A tryptophan on a loop of the target, a bacterial MPN domain-containing protein, was the landmark of this site: side chains from both contacting helices of a 63-residue minibinder gathered around it.

Target sequence: MLYFSKKIYEEMISHAKEIYPHEVCGALVGELQSKFKGREQEISKNVLKIYRMENINKDRAHDRYEINPKELLKIEKEASADGLQVIGFYHSHPDHPDRPSGFDRERGWPSYAYIIISVRNGKDISVKSWTFDEETEPFREEEMRIIN

Starting binder: MSRADRFQAYRFMRRLAAELAPGITDEEYVELKRAFREAMDEAKSVEEVVERAERIAEEFRRQ

Structure prediction before any mutation:
């Protein structure tokens, strides 16, 4: 379960719209909580802030976006200093669905949230979050809940 | 291992991968992820996963 404020939701959308028709990406920073449902453990993710990140995909026609590793390490250090952690990422699909690509799956890590923002014609928005638990599994849709 | 322990282990591995990414090719990155997956599958504890992941990362640093 992924939770975030309306303000955070609108900031991600604003980022995607501002840079359309180019892909954007960013980090989700917040808290991770685990709960037991009987003997099963469930993970809840509370997004407290986001960081816009540079998409460094320049000379790779087959890649849709690429995260700067040095920027990510800096964000992780800042999050840790605040008692928080990187719990996921977002990126945009200009004129494509809010569904993960094969590249998205190949580059994905288990347990993280992957928010995909579809921006059609620069203004038509659709948003979904995706996750997987094991490297052998496909992405599954993760429920999002906007808190006021 | 619990799901929370597995997430922490994957977070640790992703941090190591981010440290290595500037100095390796895309093909090497895929190989690194495969090695980390094997470490997760074979290890009996989070501590063992961390130890194996650190050794794997060190091998890639020397290349």
């Amino acid at each position: 379960m992924l939770y975030f404020s309306k303000k955070i939701y609108e900031e991600m959308i604003s980022h995607a719209k501002e840079i359309y028709p180019h892909e954007v990406c960013g980090a989700l920073v917040g808290e991770l909580q685990s709960k037991f449902k009987g003997r099963e453990q469930e993970i809840s993710k509370n997004v407290l802030k986001i960081y816009r990140m540079e998409n460094i995909n320049k000379d790779r026609a087959h890649d849709r976006y690429e995260i700067n590793p040095k920027e990510l390490l800096k964000i992780e250090k800042e999050a840790s200093a605040d008692g928080l952690q990187v719990i996921g990422f977002y990126h945009s699909h200009p004129d494509h669905p809010d569904r993960p690509s094969g590249f998205d799956r190949e580059r994905g890590w288990p347990s993280y949230a992957y928010i995909i923002i579809s921006v059609r014609n620069g203004k038509d928005i659709s948003v979904k979050s995706w996750t997987f638990d094991e490297e052998t599994e496909p992405f599954r849709e993760e429920e999002m809940r906007i808190i006021n | 291992m619990s799901r929370a322990d597995r997430f922490q282990a994957y977070r640790f591995m992703r941090r190591l991968a981010a440290e290595l990414a500037p100095g390796i090719t895309d093909e090497e990155y895929v190989e690194l992820k495969r090695a980390f997956r094997e470490a997760m599958d074979e290890a009996k504890s989070v501590e063992e996963v961390v130890e194996r992941a650190e050794r794997i990362a060190e091998e890639f640093r020397r290349q």

All structures and binding effects described here are computational estimates, and only experiments could confirm them.

The binder's first helix ran from the target's Gln41, past Tyr112 and that tryptophan, Trp109, to Leu73 and Pro69. Its second helix lay along the loop around Trp109. Changes always name binder residues, and each variant was built on and compared with the best design so far, called the template.

## Variant 1: D26Y

Asp26, in the binder's second helix, formed salt bridges with the target's Arg60 and Arg107. With tyrosine there, the variant came out behind in the prediction. It could not be placed reliably on the target, but losing a negative charge beside arginines is a plausible cause.

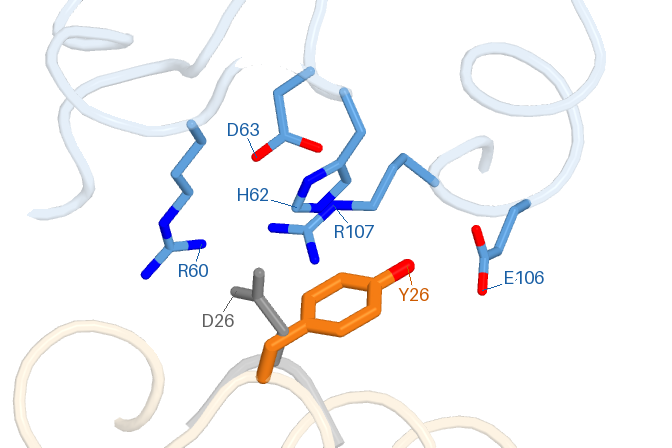
D26Y laid onto the earlier design's pose near Arg60 and Arg107, with the old side chain gray, the new one orange and target residues blue. These views use one predicted model apiece and draw its polar contacts as dashes; the text goes by what most predictions agree on, which may be fewer bonds.

## Variant 2: D26E

Glutamate gave the same arginine-facing position a longer acidic side chain. The prediction put this variant behind too. Glu26 paired with the target's Arg107 but not Arg60, suggesting that reach mattered as well as charge.

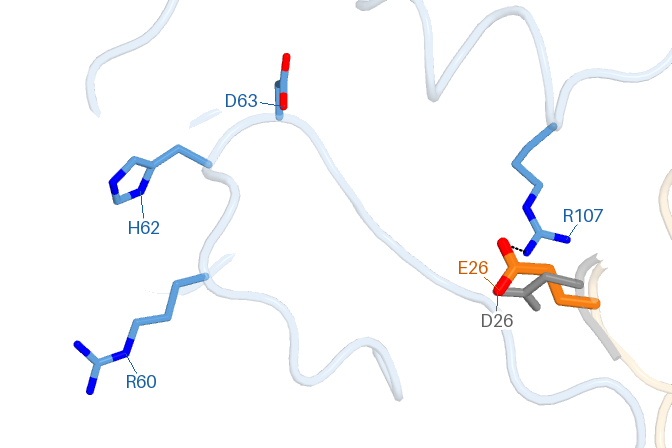
D26E near the target's Arg60 and Arg107.

## Variant 3: K33L

Lys33, also in the second helix, lay against the target's Trp109, hydrogen-bonded to the backbone of Glu106 and Gly108, and paired with Glu135. Leucine left the variant far behind in the prediction. No dependable pose emerged, though leucine clearly lacks the charged tip those polar contacts require.

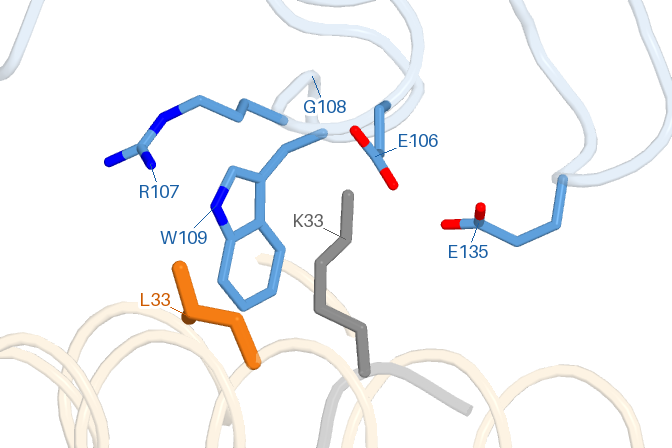
K33L beside the target's Glu106, Gly108, Trp109 and Glu135.

## Variant 4: R14M

Arg14, in the binder's first helix, sat among the target's Leu72, Phe89, Trp109 and Tyr112. The methionine variant came out far ahead in the prediction and became the template. Met14 kept the same neighbors, so the gain probably came from filling a hydrophobic pocket without the cost of stripping water from a charge.

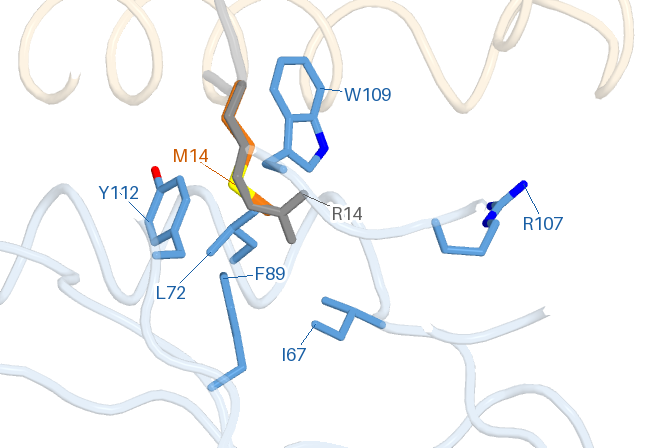
R14M among the target's Leu72, Phe89, Trp109 and Tyr112.

## Variant 5: R3L and A18L

Near the start of the first helix, Arg3 hydrogen-bonded with the target's Gln41, leaned on Ile43 and formed a salt bridge with Asp133. Farther along, Ala18 touched the target's Pro69 and Leu73. With leucine at both positions, the variant fell behind in the prediction. Leu3 lost the salt bridge and part of the hydrogen bonding, while Leu18 traded Leu73 for Leu72. Either could have been responsible.

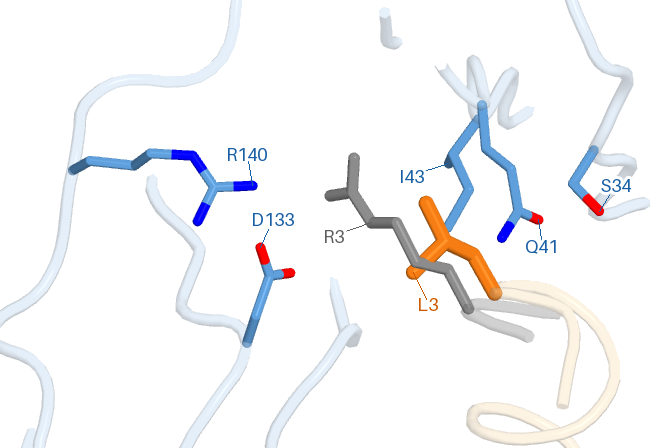
R3L near the target's Gln41, Ile43 and Asp133.

## Variant 6: R3H

Histidine alone replaced Arg3, the partner of the target's Gln41 and Asp133. In the prediction, this variant came out behind. His3 only grazed Gln41, probably because it is shorter and mostly uncharged, leaving it ill suited to reach and pair with Asp133.

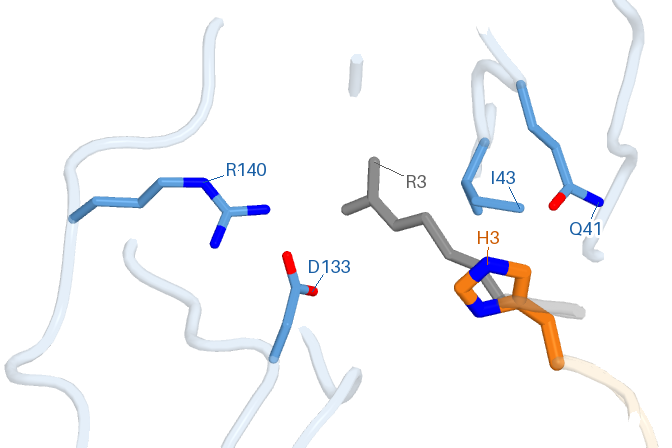
R3H near the target's Gln41 and Asp133.

## Variant 7: R11F

Arg11, midway along the first helix, hydrogen-bonded to the target's Gln85 and rested against Tyr112. Phenylalanine came out about level in the prediction, so the template stayed. The ring met the target's Leu72, Glu76 and Val86, while the binder's Arg3 lost its bonds to Gln41 and Asp133. New packing may have offset lost polar contacts.

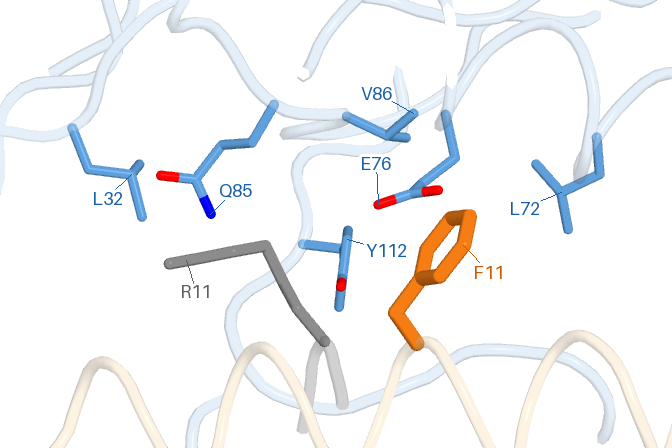
R11F near the target's Leu72, Glu76, Gln85 and Val86.

## Variant 8: A4G

Ala4, early in the first helix, hydrogen-bonded through its backbone to the target's Gln41. Trimming it to glycine put the variant behind in the prediction. Gly4 lacked that bond and merely brushed the target's Leu32, Ser34 and Ile43. Its flexibility may have loosened this end of the helix.

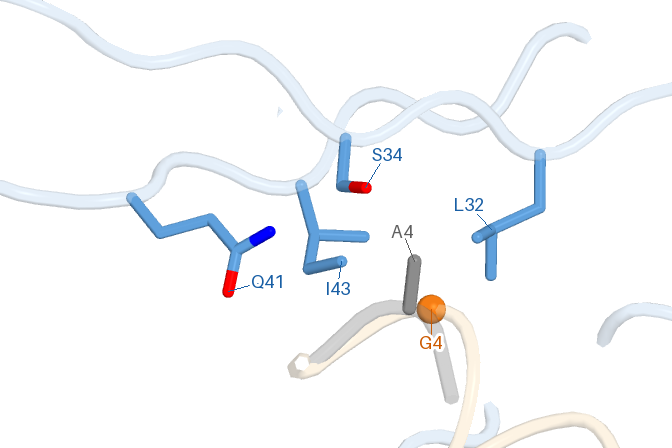
A4G near the target's Leu32, Ser34, Gln41 and Ile43.

## Variant 9: M14R and S45T

Met14, in the pocket beside the target's Trp109, reverted to arginine, and Ser45, a binder loop residue with no lasting target contact, became threonine. The pair came out far behind in the prediction. Arg14 added a salt bridge to the target's Glu76 and a hydrogen bond to Tyr112, while Thr45 stayed clear. Given variant 4, the likely cause was returning a charge to the pocket, at a cost those bonds did not repay.

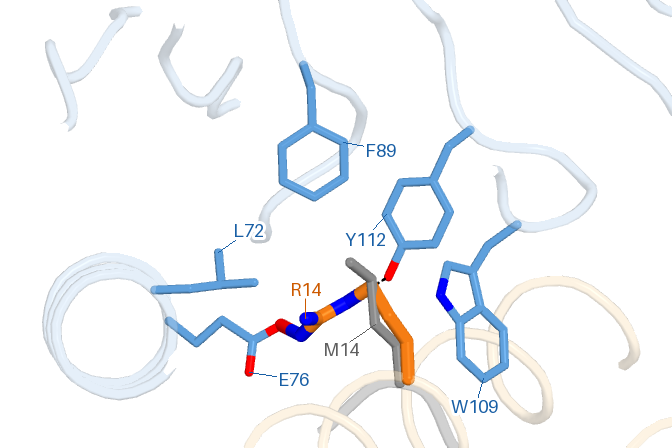
M14R among the target's Leu72, Glu76, Phe89, Trp109 and Tyr112.

## Variant 10: M13I and R15Y

In the first helix, Met13 touched the target's Trp109 and Arg15 lay against Glu76. Isoleucine and tyrosine in their places left the variant far behind in the prediction. Ile13 still met Trp109, and Tyr15 contacted Pro69 instead of Glu76. Branching near the helix backbone or losing a positive charge near Glu76 could have hurt, but neither was tested alone.

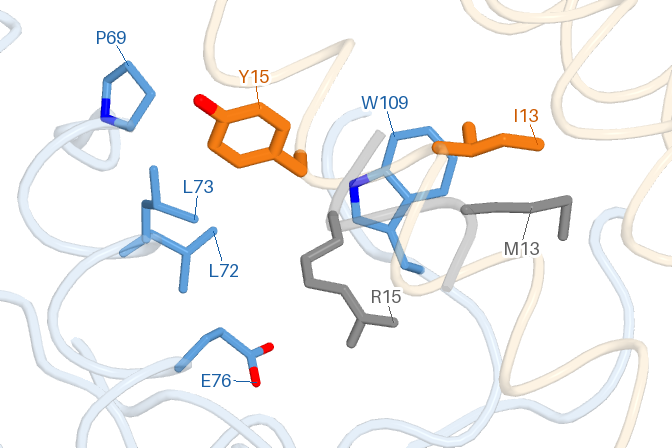
M13I and R15Y near the target's Pro69, Glu76 and Trp109.

## Variant 11: R3V

Valine took the place of Arg3, which linked the target's Gln41 and Asp133. The prediction placed this variant behind the template. Val3 nestled against the target's Ser34, Gln41 and Ile43, but that packing apparently could not replace the hydrogen bonds and salt bridge.

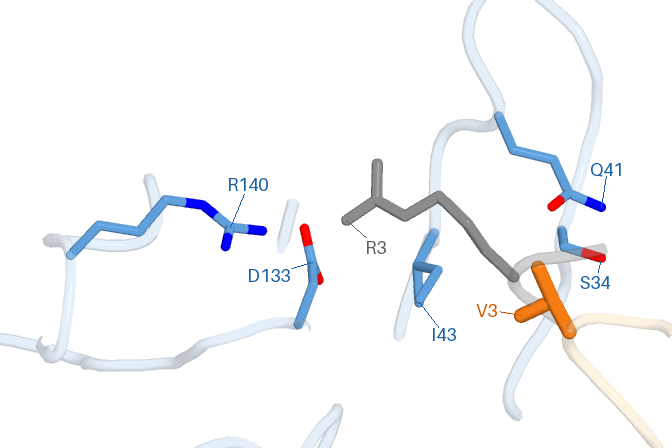
R3V near the target's Ser34, Gln41, Ile43 and Asp133.

## Variant 12: S2T and R11L

Ser2, just before the first helix, skimmed the target's Gln41, and Arg11 contacted Gln85 and Tyr112. Changed to threonine and leucine, they came out far behind in the prediction. Thr2 behaved much like serine. Leu11 kept Tyr112 but lost the Gln85 bond without gaining phenylalanine's new neighbors, a possible explanation that this paired change could not establish.

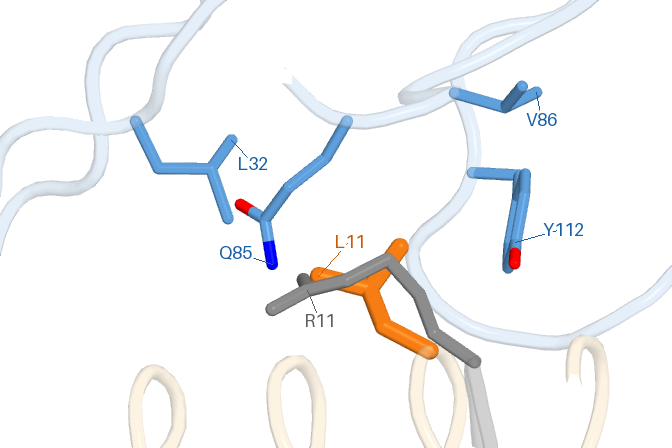
R11L near the target's Gln85, Val86 and Tyr112.

## Variant 13: Y10F and E19I

Tyr10 rested on the target's Pro110, and Glu19, later in the first helix, on Leu73. With phenylalanine and isoleucine respectively, the variant finished far behind in the prediction. Phe10 kept Pro110, while Ile19 made only glancing contact with Pro69 and Leu73. These modest local differences did not explain so large a drop.

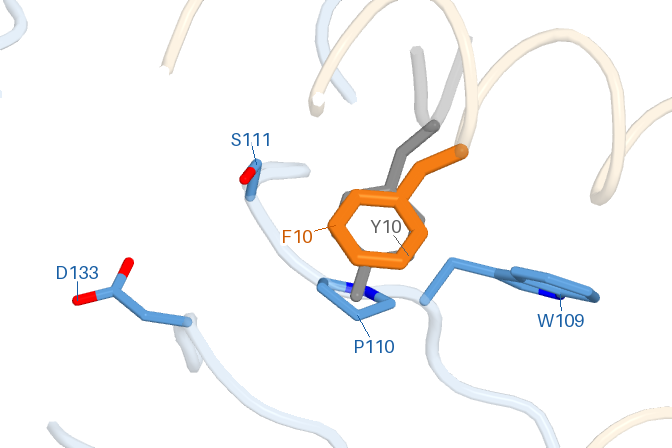
Y10F near the target's Trp109 and Pro110.

## Variant 14: F7M

Phe7, in the first helix, fitted among the target's Leu32, Lys45, Ile87, Ser111 and Tyr112. Methionine came out behind in the prediction. It retained only Leu32 and Ser111, suggesting that a broad, rigid ring filled this space better than a slender chain.

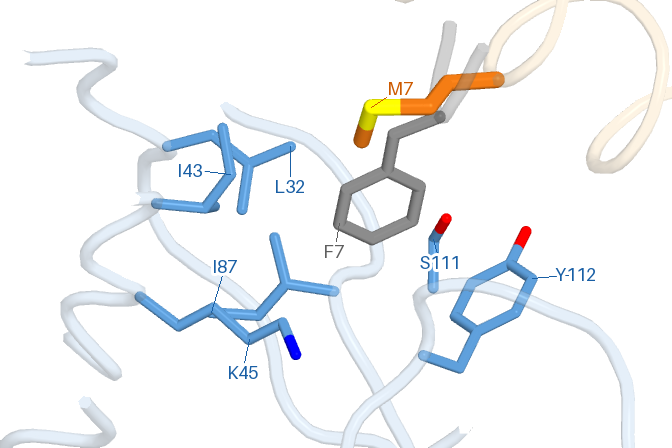
F7M among the target's Leu32, Lys45, Ile87, Ser111 and Tyr112.

## Variant 15: R3E

Glutamate reversed the charge of Arg3, which paired with the target's Asp133 but also lay near the like-charged Arg140. The reversal left the variant behind in the prediction. Glu3 scarcely reached Gln41 and formed no bridge to Arg140, so the Asp133 pairing appeared to be lost without compensation.

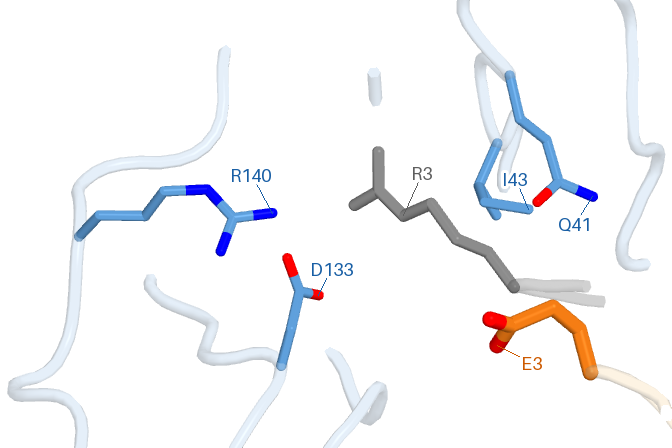
R3E near the target's Gln41, Asp133 and Arg140.

## Variant 16: R6E and A17E

Two first-helix residues became glutamate: Arg6, which lightly touched the target's Asp133 and Glu134, and Ala17, which sat against Trp109. This variant came out far behind in the prediction. Glu6 made no steady contact, while Glu17 hydrogen-bonded to Trp109. Repulsion from the acidic loop, a charge crowded against the tryptophan, or both may have been to blame.

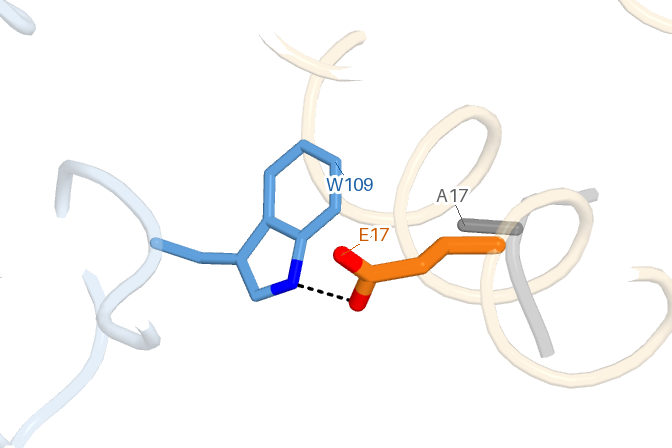
A17E beside the target's Trp109.

## Variant 17: A4L and V30L

Leucine replaced both Ala4, whose backbone bonded to the target's Gln41, and Val30, a second-helix residue without steady target contact. The prediction put this variant ahead, and it became the template. Leu4 kept the backbone bond and reached the target's Leu32 and Ile43, while Leu30 met Glu106. The binder's Gln8 and Arg11 also gained polar bonds to Gln85 and Glu76, respectively. Added packing probably helped, though neither leucine can be credited alone.

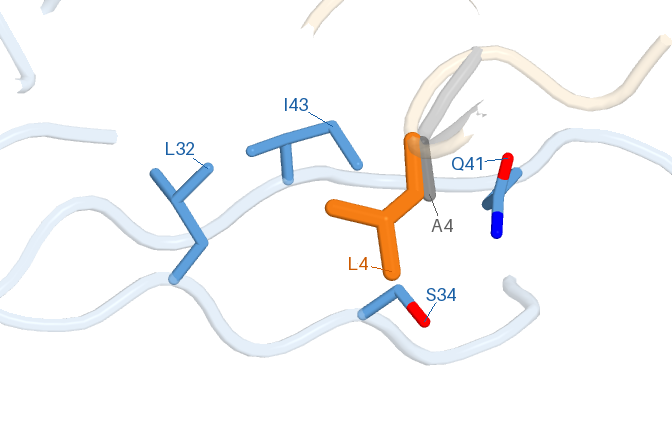
A4L near the target's Leu32, Gln41 and Ile43.

## What the predictions favor

The best design carried R14M, A4L and V30L. It came out far ahead of the start in the prediction, with a confidently modelled interface.

Final binder: MSRLDRFQAYRFMMRLAAELAPGITDEEYLELKRAFREAMDEAKSVEEVVERAERIAEEFRRQ

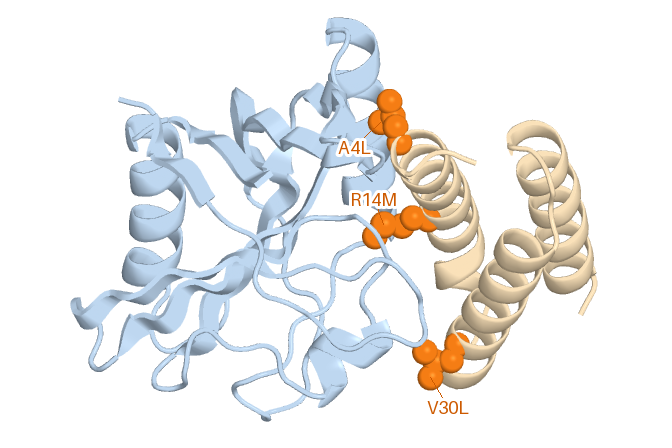
The final complex, with the target pale blue, the binder pale orange and side chains that differ from the start as orange spheres.

Above all, the predictions favor an uncharged, hydrophobic side chain such as methionine at binder position 14, among the target's Leu72, Phe89, Trp109 and Tyr112. They also favor phenylalanine at 7 and, as a pair, leucines at 4 and 30. Position 11 accepted either arginine or phenylalanine.

Around that core, the predicted preference is for specific charges: arginine at 3 for the target's Gln41 and Asp133, aspartate at 26 near Arg107, and lysine at 33 for the loop backbone beside Trp109. The predictions argue against replacing these residues, returning arginine to 14, putting glycine at 4, or placing glutamates at 6 and 17 together.